The starting design is a 73-residue helical minibinder that lies against ribonuclease VapC from a Verrucomicrobiota bacterium. Its first helix makes most of the contacts, crossing a nonpolar patch bordered by acidic residues, while its second rests against one target helix.

Target sequence: MEAAVVVLIDTDVLVDYLRDYLPAVRFIEAITDAIGVSVITLAELYVGAAHHEEEHAIEMLVGACTVFDVDGKIARRAGVLRGKYLGSHSVELPDALIAATSELRGARLATLKRKHYPMLADVLVPYRKNR

Starting binder: MSRFSRASRRRRQRYVLALLRRYKRILRRLRRRGSRAARRALEERGQIAFELVMENDSEAAFRAAMRLLDAVD

Modelled complex:
């Protein structure tokens, strides 16, 4: 049986999408495969929400997505990954949890933070942001 | 699993993203020129529209949801 293709969208891309940054909007709306989001990213989005209207926009966005929970296997793998890259300082625990989700759920990660994911061989960088 | 087929999930994904795009456009307009009451109305109608699409991926449900949003002044 073929597994469904899922594109796991990192926090930075979804923040840009919610702010109507055109490259992010074009990227997200062109995805025909399932759009995935980690609960880690979900938490980060709500950190940035200041008003009920923004919280509601996040709820709607998440409703369009497959939400990936963090289970014990993902948590264990994330800990190993974070420990492996302690010297780099670019791989924090949230990054490691997202990377472990990408790996164990077979979802291709889309992010602007390529340097935060040295452990992943195949990362989609959908656009560049200068400033 | 399994309440929805792959095609149904993709339709819902498309409809919800379109609904969200419309919601964000209206919210942006209301922040420039709208009252708090209008922004509250948008939130309330947005919730109803979202629930309609989440419960039913038919084109009719989507059109009803979009009409609900478009009624916000």
């Amino acid at each position: 049986m073929e597994a469904a293709v899922v594109v796991l969208i990192d926090t930075d891309v979804l923040v840009d999408y919610l702010r109507d940054y055109l490259p992010a909007v074009r990227f997200i709306e062109a995805i025909t495969d399932a759009i995935g989001v980690s609960v880690i990213t979900l938490a980060e989005l709500y950190v940035g929400a200041a008003h009920h209207e923004e919280e509601h926009a996040i709820e709607m966005l998440v409703g369009a997505c497959t939400v990936f929970d963090v289970d014990g296997k993902i948590a264990r793998r994330a800990g190993v990954l974070r420990g492996k890259y302690l010297g780099s300082h670019s791989v924090e625990l949230p990054d490691a949890l997202i990377a472990a989700t990408s790996e164990l759920r077979g979802a291709r990660l889309a992010t602007l933070k390529r340097k935060h994911y040295p452990m992943l061989a195949d990362v989609l960088v959908p656009y560049r942001k200068n400033r | 699993m399994s309440r929805f087929s792959r095609a149904s999930r993709r339709r819902r994904q498309r409809y919800v993203l379109a609904l969200l795009r419309r919601y964000k456009r209206i919210l942006r307009r209301l922040r420039r020129r709208g009252s708090r009451a209008a922004r509250r109305a948008l939130e309330e109608r947005g919730q109803i529209a979202f629930e309609l699409v989440m419960e039913n991926d038919s084109e009719a449900a989507f059109r009803a949801a979009m009409r609900l949003l478009d009624a916000v002044d």

All structures and binding changes here are computed by a model that judges predicted interfaces, and none is measured. Substitutions are always in the binder. Each variant is compared with the baseline, the best design so far, and only improvements carry forward.

## Variant 1: R10->E/Q13->F/Y23->V

Problem: R10, Q13 and Y23 all hydrogen-bond to the target's backbone, and Y23 also lies against target H56, A57 and M60. Is replacing all three an improvement on the baseline?

Solution: No, it is a predicted step backward. F13 meets target I28, I35 and A64, but E10 only grazes target T32, V23 has no lasting contact, and the binder shifts. The new packing probably cannot repay the lost hydrogen bonds and tyrosine ring.

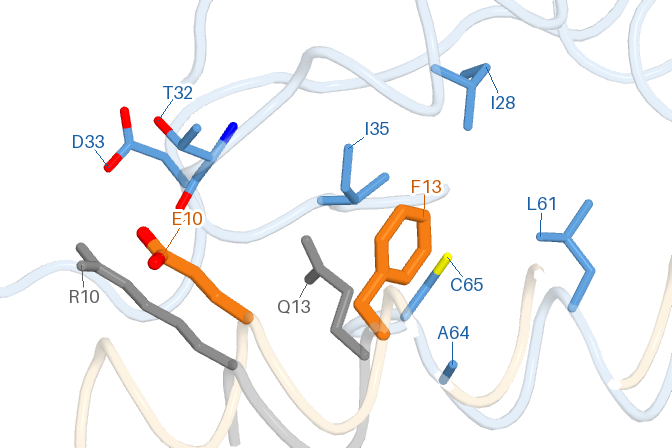
Q13->F and R10->E near target I28, T32, I35 and A64, with old side chains gray, new ones orange and target residues blue. Here and below, any dashes link polar atoms that lie close in one sampled model; a bond that most other predictions lack is treated as absent in the text.

## Variant 2: L27->F/R28->K/R40->E

Problem: L27 rests on target E53, R28 brushes target D20, and R40 has no steady partner. Does binding survive these substitutions intact?

Solution: No, it is predicted to weaken. F27 still meets target E53, and K28 gains a salt bridge to target D20, so the contacts do not explain the loss.

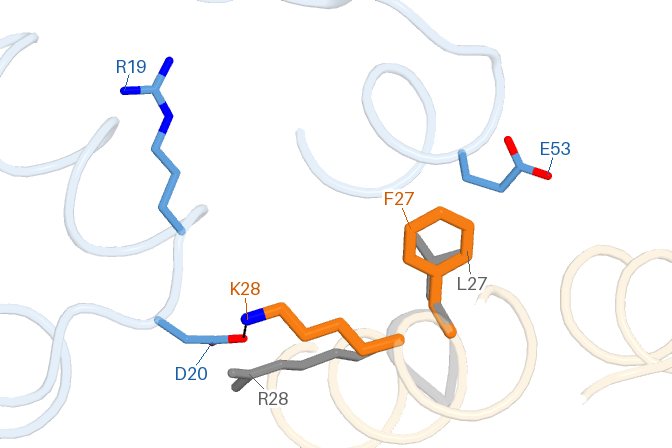
L27->F and R28->K beside target R19, D20 and E53.

## Variant 3: V16->I

Problem: V16 sits against target A64. Would isoleucine leave binding unaffected?

Solution: Yes, predicted binding is essentially unchanged. I16 also reaches target M60, but one extra carbon apparently adds little.

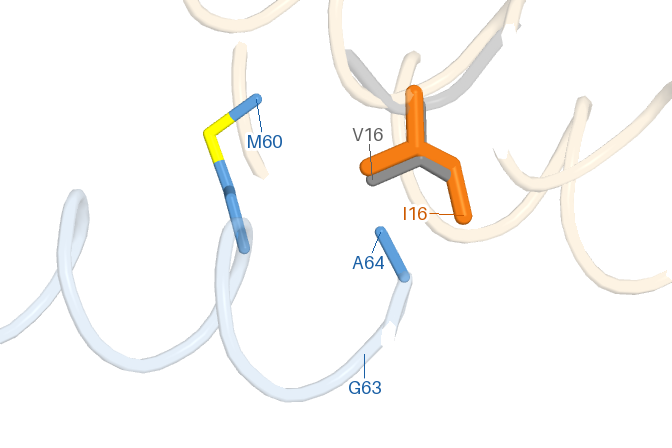
V16->I beside target M60, G63 and A64.

## Variant 4: V16->A/Y23->F/G46->M

Problem: V16 touches target A64, Y23 bonds to the backbone of target E53, and G46's backbone bonds to target H56. Does this variant beat the baseline?

Solution: No, modelled binding falls. A16 keeps its contact and M46 lies against target H56 and M60, but F23 only skims target E53, and the hydrogen bonds at 23 and 46 disappear. The missing hydroxyl or methionine's bulk may unseat the ring.

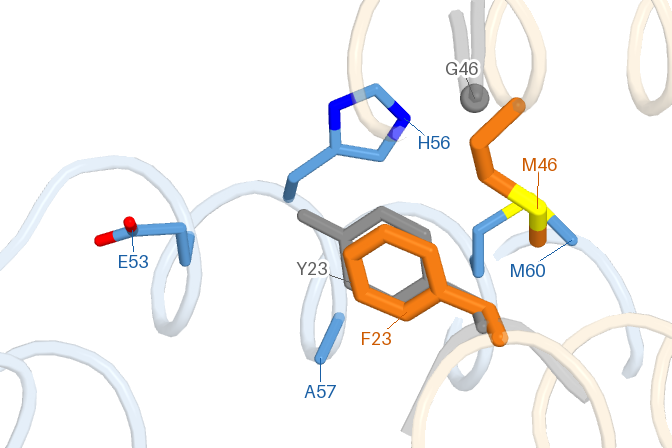
Y23->F and G46->M among target E53, H56, A57 and M60.

## Variant 5: R9->K

Problem: R9 leans on target A34, in a loop. Does binding hold up with lysine?

Solution: Yes, it is predicted to stay intact. K9 has no stable contact, suggesting that the touch on the loop contributes little.

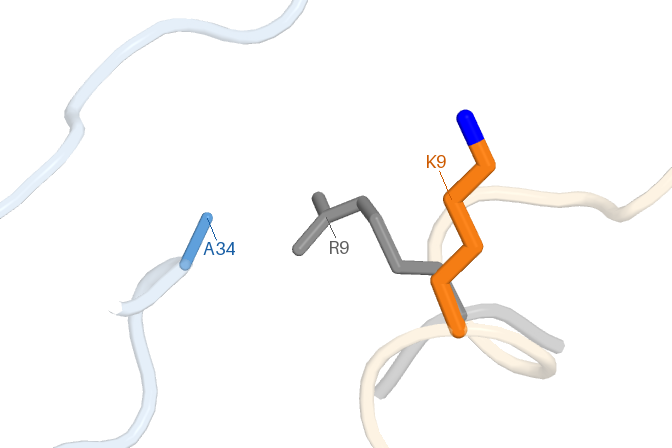
R9->K near target A34.

## Variant 6: I48->R

Problem: I48, on the second helix, makes no regular contact with the target. Is it true that arginine would leave binding unaffected?

Solution: Yes, computed binding is about the same. R48 also stays clear of the target, which probably explains the tolerance.

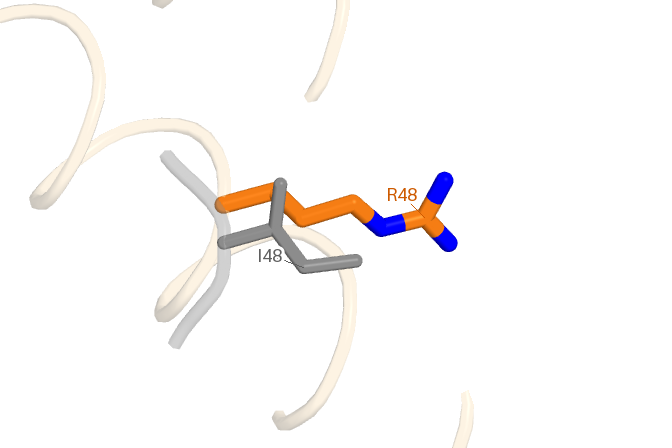
I48->R, with no target residue close enough to draw.

## Variant 7: Y23->T

Problem: Y23 bonds to the backbone of target E53 and covers target H56, A57 and M60. Is threonine an improvement?

Solution: No, predicted binding declines. T23 scarcely reaches target M60, and binder Q47 loses its backbone bond to target H56. This lone substitution suggests that a hydroxyl is not enough without tyrosine's reach and broad ring.

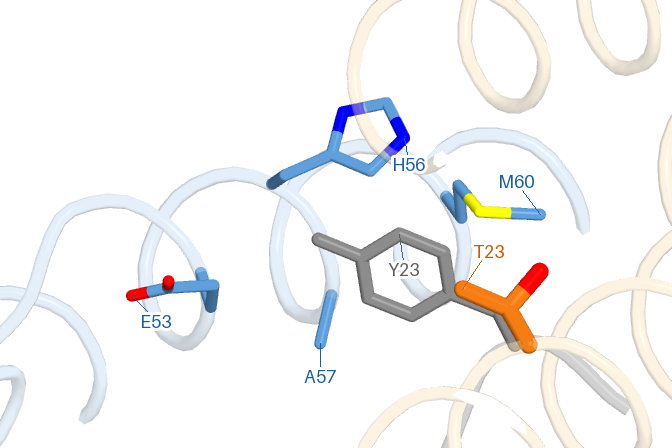
Y23->T beside target E53, H56, A57 and M60.

## Variant 8: R10->K

Problem: R10 hydrogen-bonds to the backbone of target T32. Does binding survive a switch to lysine?

Solution: Yes, it is intact in the model. K10 keeps the positive charge but only brushes target T32, so the bond looks dispensable.

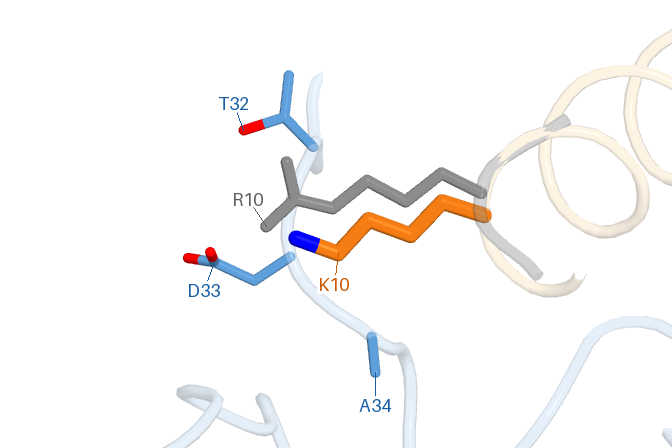
R10->K near target T32, D33 and A34.

## Variant 9: K24->P

Problem: K24, within the first helix, bonds to the backbone of target Y17, touches target L18 and forms a salt bridge with target D20. Would proline leave binding unchanged?

Solution: No, predicted binding drops sharply. The model cannot place the binder reliably, so the new contacts are unknown. Proline lacks the backbone NH that a helix needs and probably distorts the main binding helix.

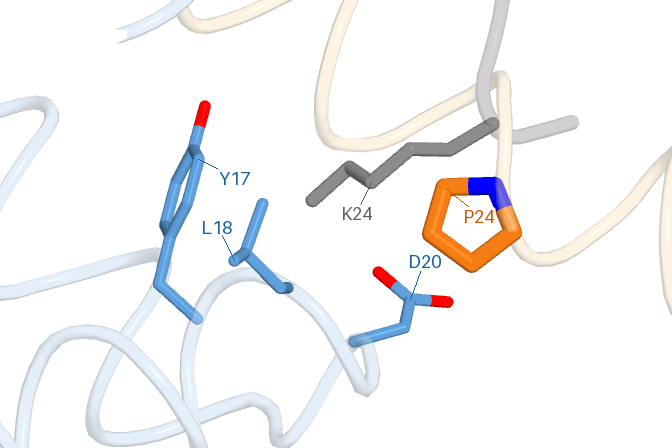
K24->P with target Y17, L18 and D20.

## Variant 10: R6->K/R10->T/R12->N

Problem: R6 grazes target E2, R10 bonds to target T32, and R12 has no steady partner. Does replacing these arginines improve on the baseline?

Solution: No, it is a computed setback. K6 and T10 only skim target A4 and T32, respectively, and N12 stays free. The lost bond seemed dispensable in variant 8, so reduced positive charge or a less stable helix is a likelier cause.

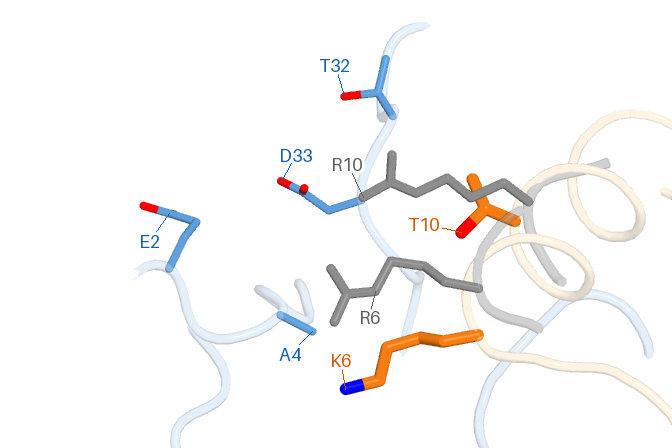
R10->T and R6->K near target E2, A4, T32 and D33.

## Variant 11: K24->L

Problem: K24 touches target L18 and makes polar links to target Y17 and D20. Does binding survive leucine intact?

Solution: Yes, and it is predicted to improve, making this the new baseline. L24 keeps only the contact with target L18, while binder R21 picks up the salt bridge to target D20 and settles against target Y17. Leucine probably suits its nonpolar neighbor and, unlike proline, supports the helix.

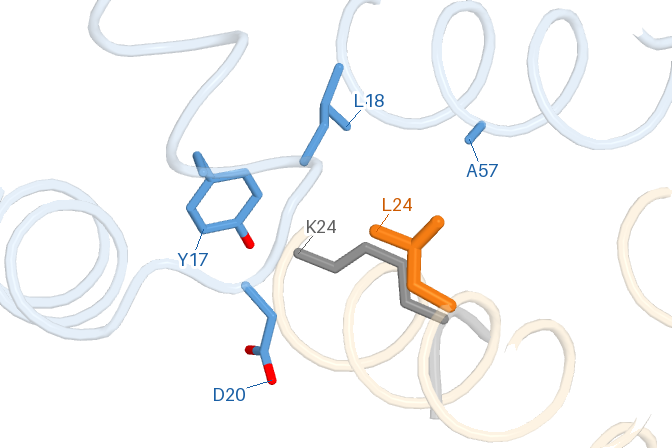
K24->L beside target Y17, L18, D20 and A57.

## Variant 12: V16->I alongside L24

Problem: V16 still rests on target A64. Is it true that isoleucine would make no difference on this baseline?

Solution: Yes, expected binding stays level. I16 touches the same alanine, so either branched side chain seems adequate.

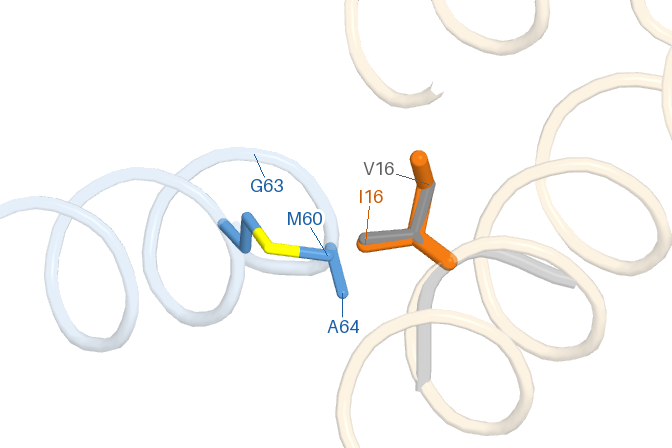
V16->I near target M60, G63 and A64.

## Variant 13: R9->Y/R21->S/F50->N

Problem: R9 contacts target T32 and A34. R21 lies on target Y17 and V25 and pairs with target D20 and E29, while F50 covers target E59, M60 and G63. Is this variant better than the baseline?

Solution: No, it is predicted to be worse. Y9 grazes target A3, S21 makes just a hydrogen bond to target E29, and N50 retains only target M60. Salt bridges gained elsewhere apparently cannot offset these combined losses.

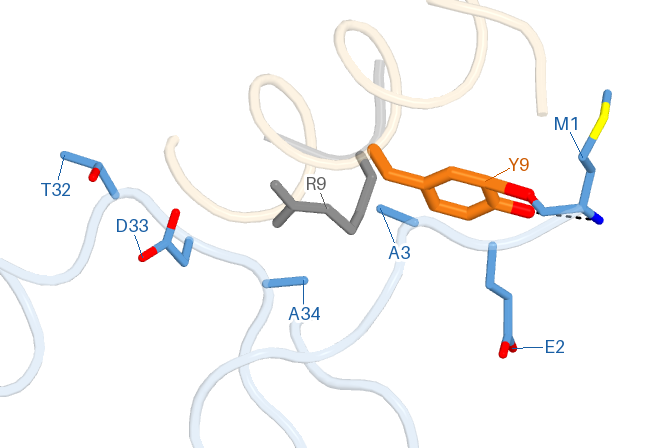
R9->Y near target A3, T32 and A34.

## Variant 14: L19->E/L24->F/R39->E

Problem: L19 meets target M60, L24 meets target L18, and R39 brushes target E53. Does binding come through intact?

Solution: No, modelled binding weakens greatly. E19 loses its contact, F24 spans target L18 and A57, and E39 sits against the similarly charged target E53. Repulsion is a plausible cause, though the ring's bulk may also matter.

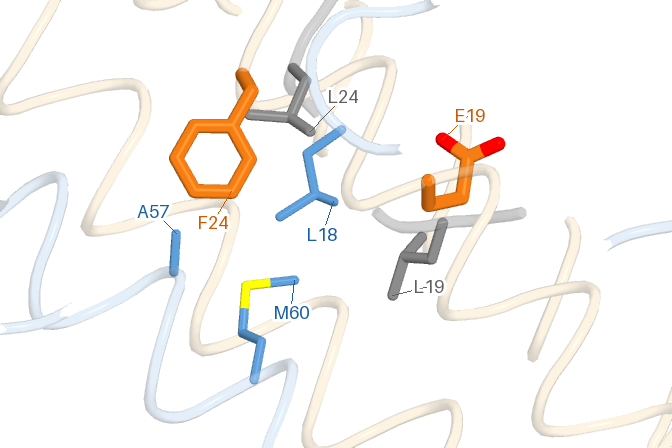
L24->F and L19->E beside target L18, A57 and M60.

## Variant 15: E43->L/I48->R/A65->G

Problem: E43 touches target H52, close to the negative charge of target E53. Neither I48 nor the third helix's A65 has a steady target contact. Would these substitutions leave binding unaffected?

Solution: No, predicted binding rises, and all three join the baseline. L43 nestles against target H52, E53 and H56, while R48 and G65 remain off the interface. Trading repulsion for packing is a plausible explanation, but E43->L is never tested alone.

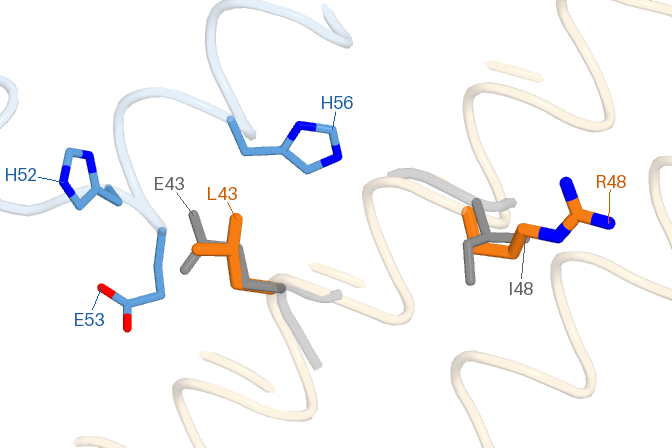
E43->L and I48->R, with target H52, E53 and H56.

## Variant 16: L17->H/R21->Q/L43->Q

Problem: L17 lies against target Y17 and A64, R21 pairs with target D20 and E29, and L43 covers target H52, E53 and H56. Is this variant an improvement?

Solution: No, it is a large predicted step backward. H17 hydrogen-bonds to target Y17 but leaves target A64, Q21 loses the salt bridges, and Q43 keeps only target H56. Giving up nonpolar packing and charge pairing together probably accounts for the fall.

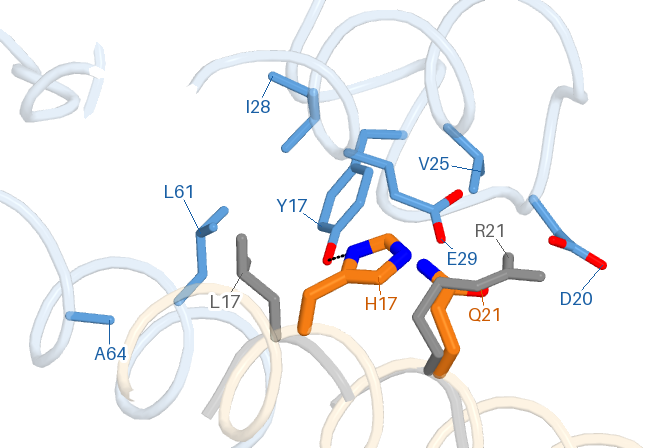
L17->H and R21->Q among target Y17, D20, E29 and A64.

## Variant 17: S8->E/R12->Q/G46->S

Problem: S8 has no regular partner, R12 skims target G63, and G46's backbone bonds to target H56. Does binding survive these substitutions?

Solution: Yes, it is predicted to hold steady, so the baseline stands. E8 and Q12 make no lasting contacts, while S46 touches and hydrogen-bonds to target H56. Serine seems small enough to fit.

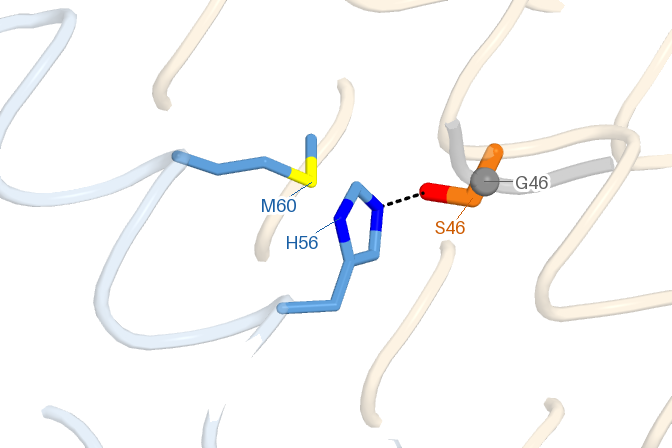
G46->S beside target H56 and M60.

## What this target wants

The best design carries K24->L/E43->L/I48->R/A65->G and is predicted to bind far better than the start.

Final binder: MSRFSRASRRRRQRYVLALLRRYLRILRRLRRRGSRAARRALLERGQRAFELVMENDSEAAFRAGMRLLDAVD

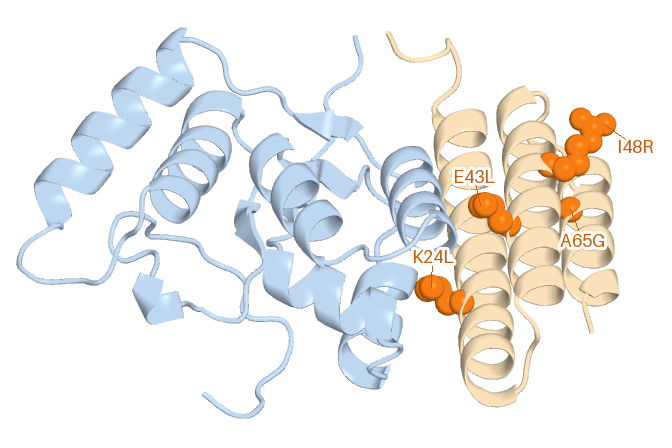
The final complex, with the target pale blue, the binder pale orange and side chains that differ from the start as orange spheres.

The predictions favor an unbroken first helix with a nonpolar face. Binder V16, L17, L20 and L24 cover target Y17, L18, A57, M60, L61 and A64, although L20's role rests on contacts alone. Single substitutions give the clearest advice: leucine over lysine at 24, tyrosine over threonine at 23, and either valine or isoleucine at 16.

Combined substitutions suggest, less firmly, arginine at 21 to pair with target D20 and E29, and glutamine at 13 to bond to the target's loop backbone. On the second helix they point to leucine at 43, a small residue at 46 and phenylalanine at 50, all around target H56.

The predictions argue against proline at 24 and against giving up Y23. More tentatively, they discourage acidic side chains beside target E53 and polar replacements for the binder's nonpolar contacts.